# Mutating a nanobody against ribosomal protein eL30

The target was large ribosomal subunit protein eL30 from Nitrososphaerota, and the binder was a 125-residue nanobody.

Target sequence: MNIRKELEVISRTGKVTLGFRQSYLSLLNGKSKLVLLAKNCPSNIEKRIYMASKMVGVPIIKTELSSNEIGYILGKPFRVSTLTVLDPGSSNILEEVAPEVE

Starting nanobody: DVQLVESGGGSVQAGGSLRLSCAASGKDSDFQVMGWFRQAPGKEREGVAAGHFFGTRKYYADSVKGRFTVSLDNAENTVYLQMNSLKPEDTALYYCAAQRFPRGSLGEAKYYDYWGQGTQVTVSS

The predicted pose of the binder on its target:
């Protein structure tokens, strides 16, 4: 899957939370369907996100994209090390976590 | 600092059952995926079954579908493999493996960063 392409689609057609605080709150409120991490996400942030995701049962994908690249793709003037998907829109981003066997 | 410890292997007659377990322990054992691989003498290691601790994603090799069931205990960081209707061709060294972040197919060994030492399963005719 091309995560860059899927993030471009989400930015136009879907809904995401950006950054640690919004993502953490969204996870705990049961709104998030998937977490995406930048490859350079700080380890302390990654650990806190893992604990929240485990608690609420939301999978995490660690991307090959830097936080700068994610910010750029989403048209933001800041780095994005953490985001969650609320609505995939027209993207196929949730296929990374779809069942392979049923 | 991370250990995967398999148990439950042994010898059984064809048609029998075994239950394997693998517990993850140690610092930084925050795995999202655990699963089972096997290697018979003279063959390449192959994926058997795997699953996500807090998602719905599961994998089964075609050769074991309907006979083997993978299950995961999030609280205990443990993966199980219930093996029913065992056949001689199931004889192999069974490895527990884990990923912190899922990548690609759950059945491909190259995506697993952590491995146990293996437990022998022998199925006699």
């Amino acid at each position: 899957m091309n995560i860059r392409k899927e993030l471009e689609v989400i930015s136009r057609t879907g809904k995401v939370t950006l950054g640690f605080r919004q993502s953490y709150l969204s996870l705990l409120n049961g709104k998030s369907k998937l977490v995406l991490l930048a490859k350079n996400c700080p380890s302390n942030i990654e650990k806190r996100i893992y604990m929240a995701s485990k608690m609420v049962g939301v999978p995490i994908i660690k991307t090959e994209l830097s936080s700068n690249e994610i910010g750029y793709i989403l048209g933001k003037p800041f780095r994005v090390s953490t985001l969650t998907v609320l609505d995939p829109g027209s993207s196929n981003i949730l296929e990374e976590v779809a069942p392979e066997v049923e | 600092d991370v250990q995967l410890v398999e148990s439950g292997g042994g010898s059984v007659q064809a048609g029998g059952s075994l239950r394997l377990s693998c517990a993850a322990s140690g610092k930084d054992s925050d795995f999202q995926v655990m699963g089972w691989f096997r290697q018979a003498p003279g063959k390449e290691r192959e994926g058997v079954a795997a699953g996500h601790f807090f998602g719905t994603r599961k994998y089964y090799a075609d050769s074991v579908k309907g006979r083997f069931t993978v299950s995961l205990d999030n609280a205990e960081n443990t993966v199980y493999l219930q093996m029913n209707s065992l056949k001689p061709e199931d004889t192999a060294l069974y490895y527990c493996a884990a990923q912190r972040f899922p990548r690609g197919s759950l059945g491909e060994a190259k995506y697993y960063d952590y491995w146990g030492q293996g437990t022998q399963v022998t199925v006699s005719s």

Residues are numbered sequentially along each chain, not by an antibody scheme. Every structure and binding outcome here was computed rather than measured.

The site on the target spanned a helix bearing E46, K47, Y50, S53 and K54, a loop from G57 to P59, strand residues including L37, I60 and K62, and the C-terminal tail. In the starting model, the nanobody's CDR1 met the helix and I60, CDR2 reached from the helix to the tail, and CDR3 touched the strands, E46 and the tail.

Each variant was built on and compared with the reference, the best design up to that point.

## 1. Q32E

Q32E in CDR1 was evaluated for its effect on binding, and the prediction was strongly unfavorable. The nanobody's Q32 had packed against target I60 and hydrogen-bonded to its backbone. With glutamate, no reliable complex could be modelled. Glutamate has nearly the same shape but cannot donate a hydrogen bond, and its charge was probably costly beside a nonpolar residue.

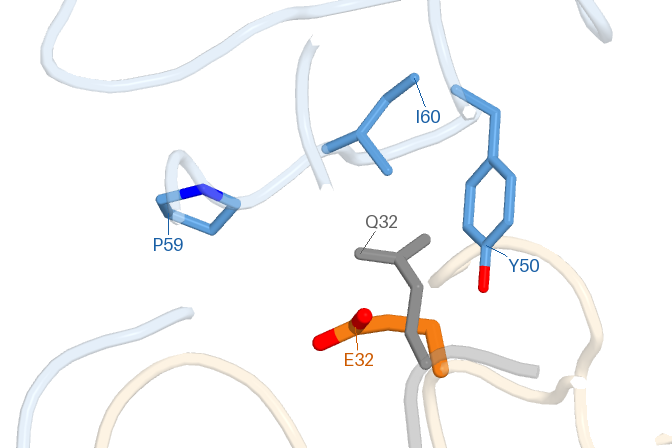
Q32E near target Y50, P59 and I60, with the old side chain gray, the new one orange and target residues blue. Here and below, any dashes link polar atoms that lie close in one sampled model; the description keeps to bonds found in a majority of the models.

## 2. F54W and F101L

Next came F54W with F101L, a pair that worsened predicted binding greatly. In CDR2, F54 had lain against target Y50, S53, K54 and the G57–P59 loop. In CDR3, F101 had covered target L37, E46, I60 and K62. One mutation enlarged a ring and the other removed one, but the variant had no dependable pose, and their effects could not be separated.

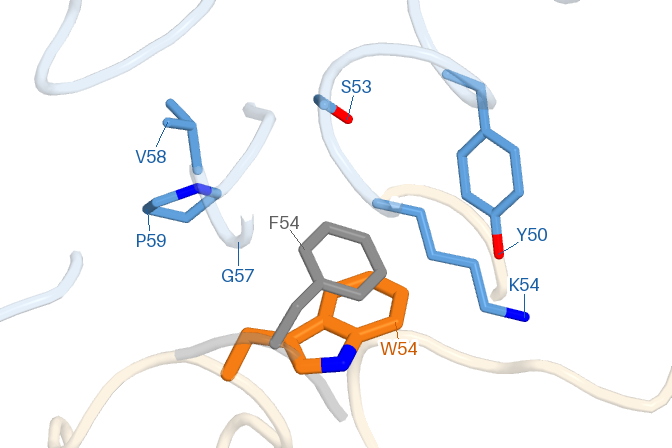
F54W with target Y50, S53, K54, G57, V58 and P59.

## 3. H52F

With H52F in place, predicted binding fell. H52 in CDR2 had rested on target P59, and the variant could not be placed with confidence. Aromatic rings often pack well on proline, but this position may have needed histidine's smaller size or polar nitrogens.

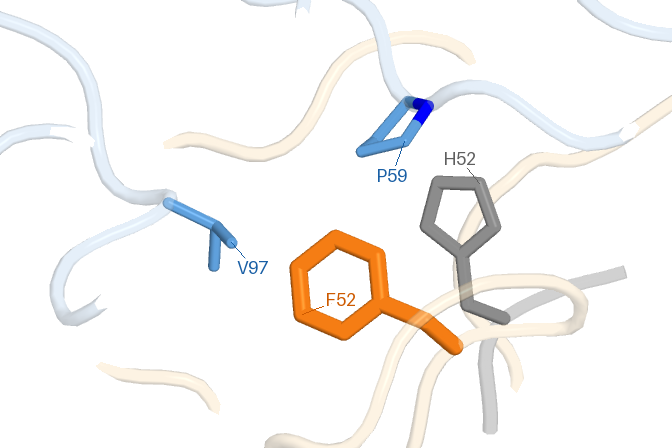
H52F beside target P59 and V97.

## 4. D28R and F101L

Given D28R and F101L, the nanobody was expected to bind far worse. D28 in CDR1 had formed a salt bridge with target K47, a pairing that arginine would make repulsive. Leucine would also offer less surface than F101 to the patch around target L37 and I60. No convincing pose emerged. F101L had now appeared in two poor variants, which was suggestive, though it was never tested alone.

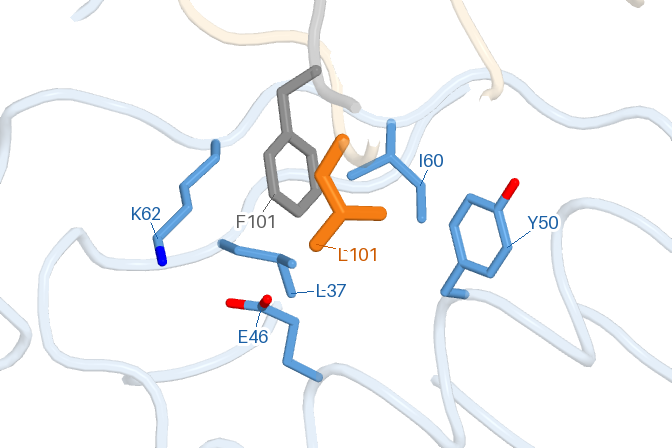
F101L with target L37, E46, Y50, I60 and K62.

## 5. R103Q

For R103Q in CDR3, the computed call was favorable, and this variant became the reference. Neither arginine nor glutamine made a consistent contact with the target, so the contacts did not explain the gain. Removing a positive charge in the vicinity of target K62 might have helped.

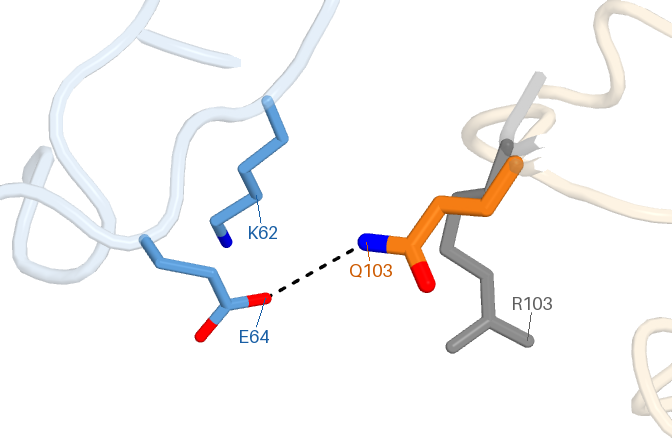
R103Q with target K62 and E64.

## 6. R57F and K101 in place of F101

The combination of R57F and F101K made predicted binding much worse. R57 in CDR2 had packed on target V97 and formed a salt bridge with E100, which phenylalanine cannot do. F101K put a charge where a ring had covered target L37 and I60. Either change could have been responsible, and there was no trustworthy pose to inspect.

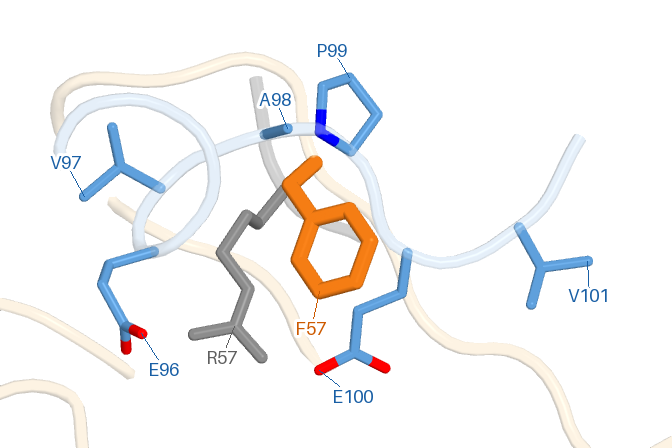
R57F laid onto the earlier design's pose, with target residues E96 through V101.

## 7. T56P

With T56P in CDR2, predicted binding rose, and the mutation joined R103Q in the reference. Threonine had only grazed target P99, whereas proline packed against it. That nonpolar contact may explain the gain. Proline also restricts the backbone and could have steadied the loop.

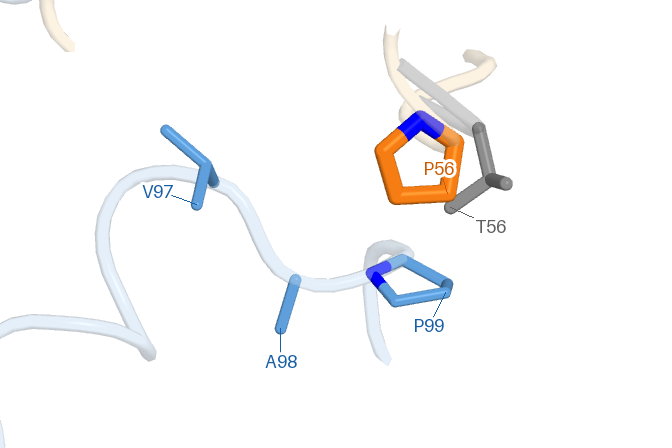
T56P beside target V97, A98 and P99.

## 8. F54W and G55I

Given F54W and G55I, the nanobody was predicted to bind far better, and both were carried forward. W54 kept the phenylalanine's contacts with target Y50, S53, K54 and G57–P59, and extended to I60. G55 had made no lasting contact, but I55 packed on target P59 and A98, spanning the loop and the tail.

CDR1 shifted too. The nanobody's D28 lost its salt bridge with target K47, and its K27 came near that like charge. D30 stopped packing on target Y50, gained a backbone hydrogen bond to it as F31 lost one, and formed a salt bridge with target K54.

Fuller nonpolar packing was the likely benefit, though neither mutation could be credited alone. Tryptophan was evidently compatible with this site, adding to the suspicion about F101L in variant 2.

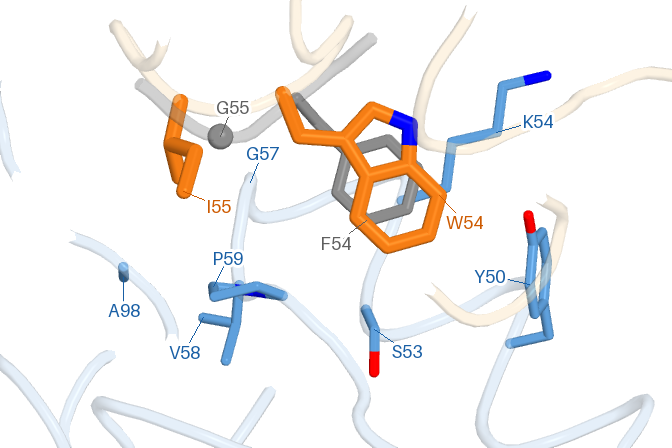
F54W and G55I with target Y50, S53, K54, G57, V58, P59 and A98.

## 9. Y59W

When Y59W in CDR2 was evaluated, the prediction was neutral, and the reference was retained. Both rings only brushed target E102, so the larger one apparently had little to pack against. Nearby, the nanobody's R57 gained contact with target V97 and lost a salt bridge with E102.

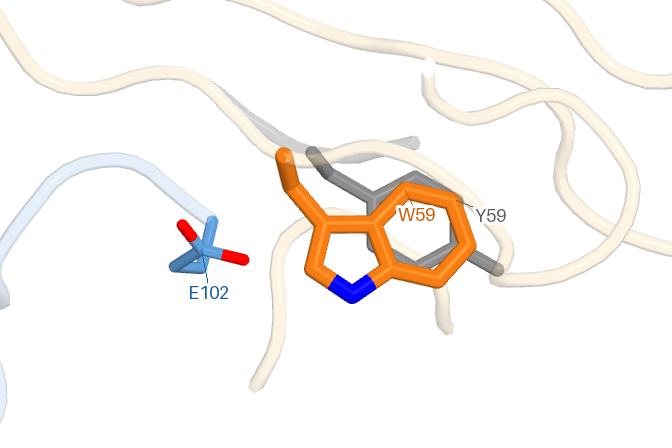
Y59W beside target E102.

## 10. I55L

Consider I55L, which worsened predicted binding. Leucine still touched target P59 but no longer packed on A98. The nanobody's W54 gained a hydrogen bond to the backbone of target V58, and F101 reached I61. However, W54 lost contact with target S53, Q32 stopped packing on I60, and D30 lost its salt bridge with K54. Isoleucine and leucine are the same size, so the position of the branch probably mattered.

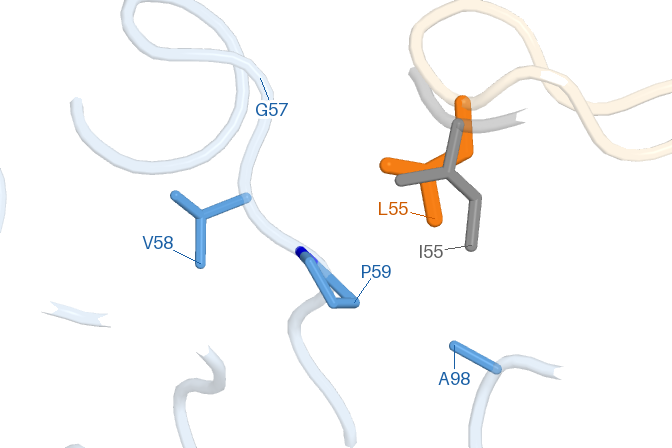
I55L with target G57, V58, P59 and A98.

## 11. H52F

With H52F placed in the current reference, predicted binding fell sharply. Histidine had made only a glancing contact with target P59, and phenylalanine did little more, skimming P59 and V97. The neighboring W54 lost its packing on target P59 and I60, despite gaining a hydrogen bond to the V58 backbone. The larger ring may have displaced the tryptophan, and crowding within CDR2 would fit variant 3 as well.

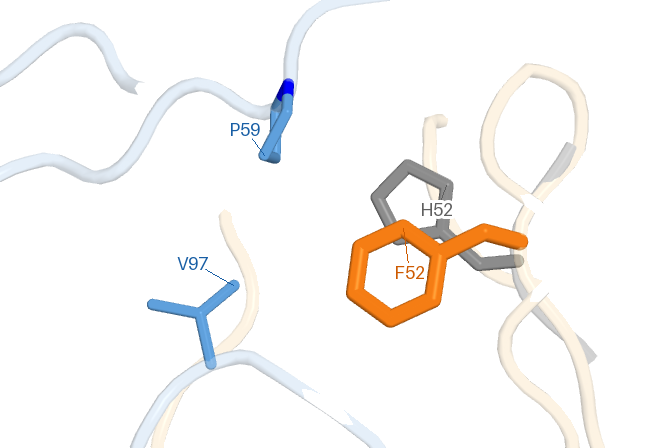
H52F with target P59 and V97.

## 12. F101Y

Given F101Y, the nanobody was expected to bind about the same, and F101 stayed in the reference. Tyrosine preserved the packing on target L37, E46, Y50, I60 and K62 and added a hydrogen bond to E46. Elsewhere, the nanobody lost Q32's backbone hydrogen bond to target Y50, I55's contact with A98 and R57's salt bridge with E102. Those losses may have offset the new bond, which also had to compete with water.

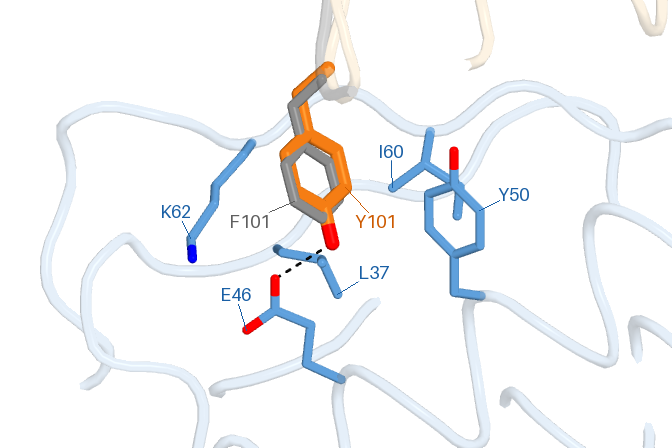
F101Y with target L37, E46, Y50, I60 and K62.

## 13. D30K

The computed verdict on D30K in CDR1 was strongly unfavorable. Lysine kept the backbone hydrogen bond to target Y50 and the packing on K54, but the salt bridge with K54 was gone. Setting two positive charges together was the likely problem. CDR2 also rearranged: I55 left target A98, and R57 traded its bonds with V97 and E102 for bonds with A98 and E100.

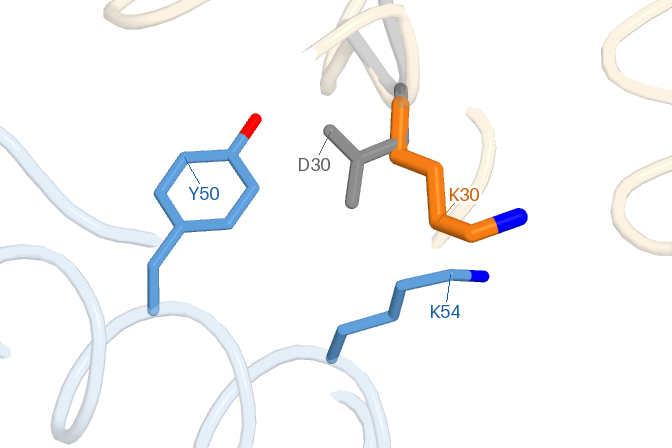
D30K beside target Y50 and K54.

## 14. I55M

I55M lowered predicted binding. Like leucine, methionine held on to target P59 and lost A98. W54 also stopped packing on target S53, P59 and I60, and new hydrogen bonds from W54 and R57 to the target backbone did not compensate. Isoleucine, branched close to the backbone, seemed to fill this space and support W54 better than either replacement.

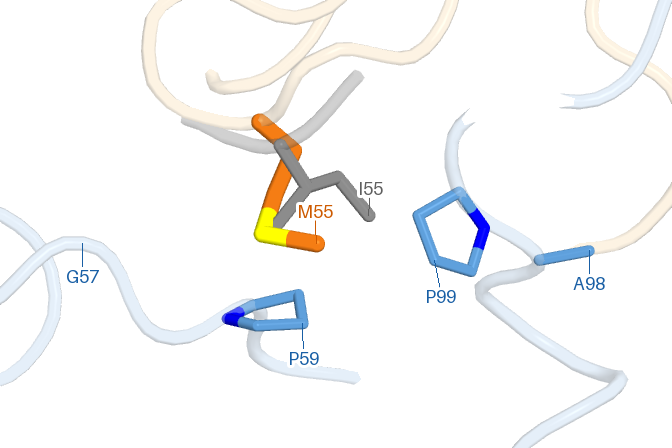
I55M with target G57, P59, A98 and P99.

## 15. F101D

With F101D in place, predicted binding dropped steeply. F101 had covered target L37, E46, Y50, I60 and K62, and without it no credible pose was found. Aspartate would leave much of that patch bare and bring a negative charge near E46. Of the replacements tried here, only tyrosine had been tolerated, suggesting that the ring mattered.

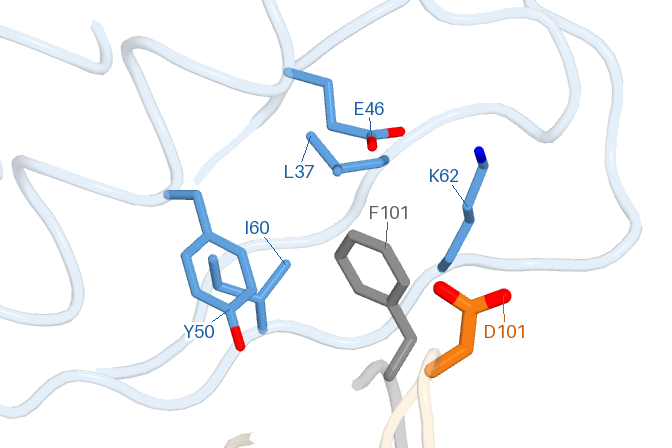
F101D laid onto the earlier design's pose, with target L37, E46, Y50, I60 and K62.

## 16. W54G

Given W54G, the nanobody was predicted to bind far worse. W54 had stretched across target Y50, S53, K54 and G57–I60, and the glycine variant had no reliable pose. Removing the side chain presumably emptied a central part of the interface and loosened CDR2.

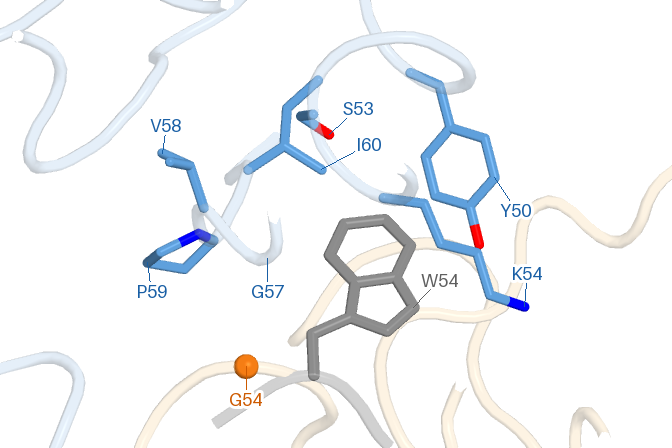
W54G with target Y50, S53, K54, G57, V58, P59 and I60.

## The final design

The best design was variant 8, carrying F54W, G55I, T56P and R103Q. Its interface was modelled with confidence, and it was predicted to bind far better than the starting nanobody.

Final sequence: DVQLVESGGGSVQAGGSLRLSCAASGKDSDFQVMGWFRQAPGKEREGVAAGHFWIPRKYYADSVKGRFTVSLDNAENTVYLQMNSLKPEDTALYYCAAQRFPQGSLGEAKYYDYWGQGTQVTVSS

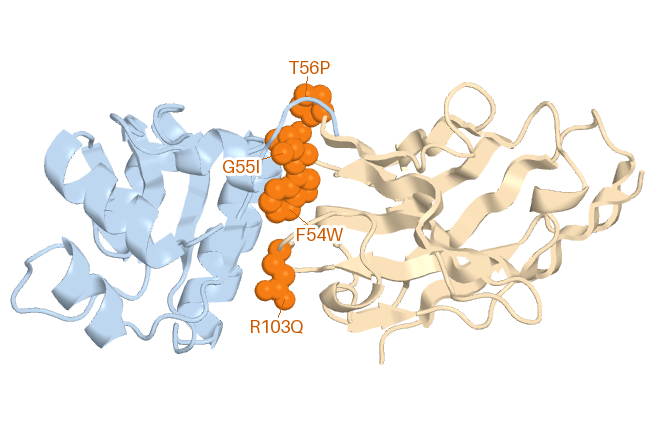
The final complex, with the target pale blue, the binder pale orange and side chains that differ from the start as orange spheres.

## What this target wants from a binder

The predictions favored two aromatic anchors. Binder position 54 suited a large ring between the target's Y50–K54 helix segment and G57–I60, with tryptophan in the best design. Position 101 suited phenylalanine or tyrosine over target L37, Y50 and I60. Beside the first anchor, the models preferred isoleucine at 55, touching target P59 and A98, and proline at 56, near P99.

Around that core, they favored glutamine at binder position 32 for the target's I60 backbone, aspartate at 30 opposite target K54, and histidine at 52. Glutamine beat arginine at 103 for unclear reasons. R57 paired with the target's acidic tail, though it was never mutated alone.

The predictions argued against stripping either anchor of its ring, and against glutamate at 32, lysine at 30, phenylalanine at 52, and leucine or methionine at 55. A larger ring at 59 or an extra hydroxyl at 101 brought no computed gain. Close nonpolar fit, with compatible charges around it, appeared to matter more than added hydrogen bonds.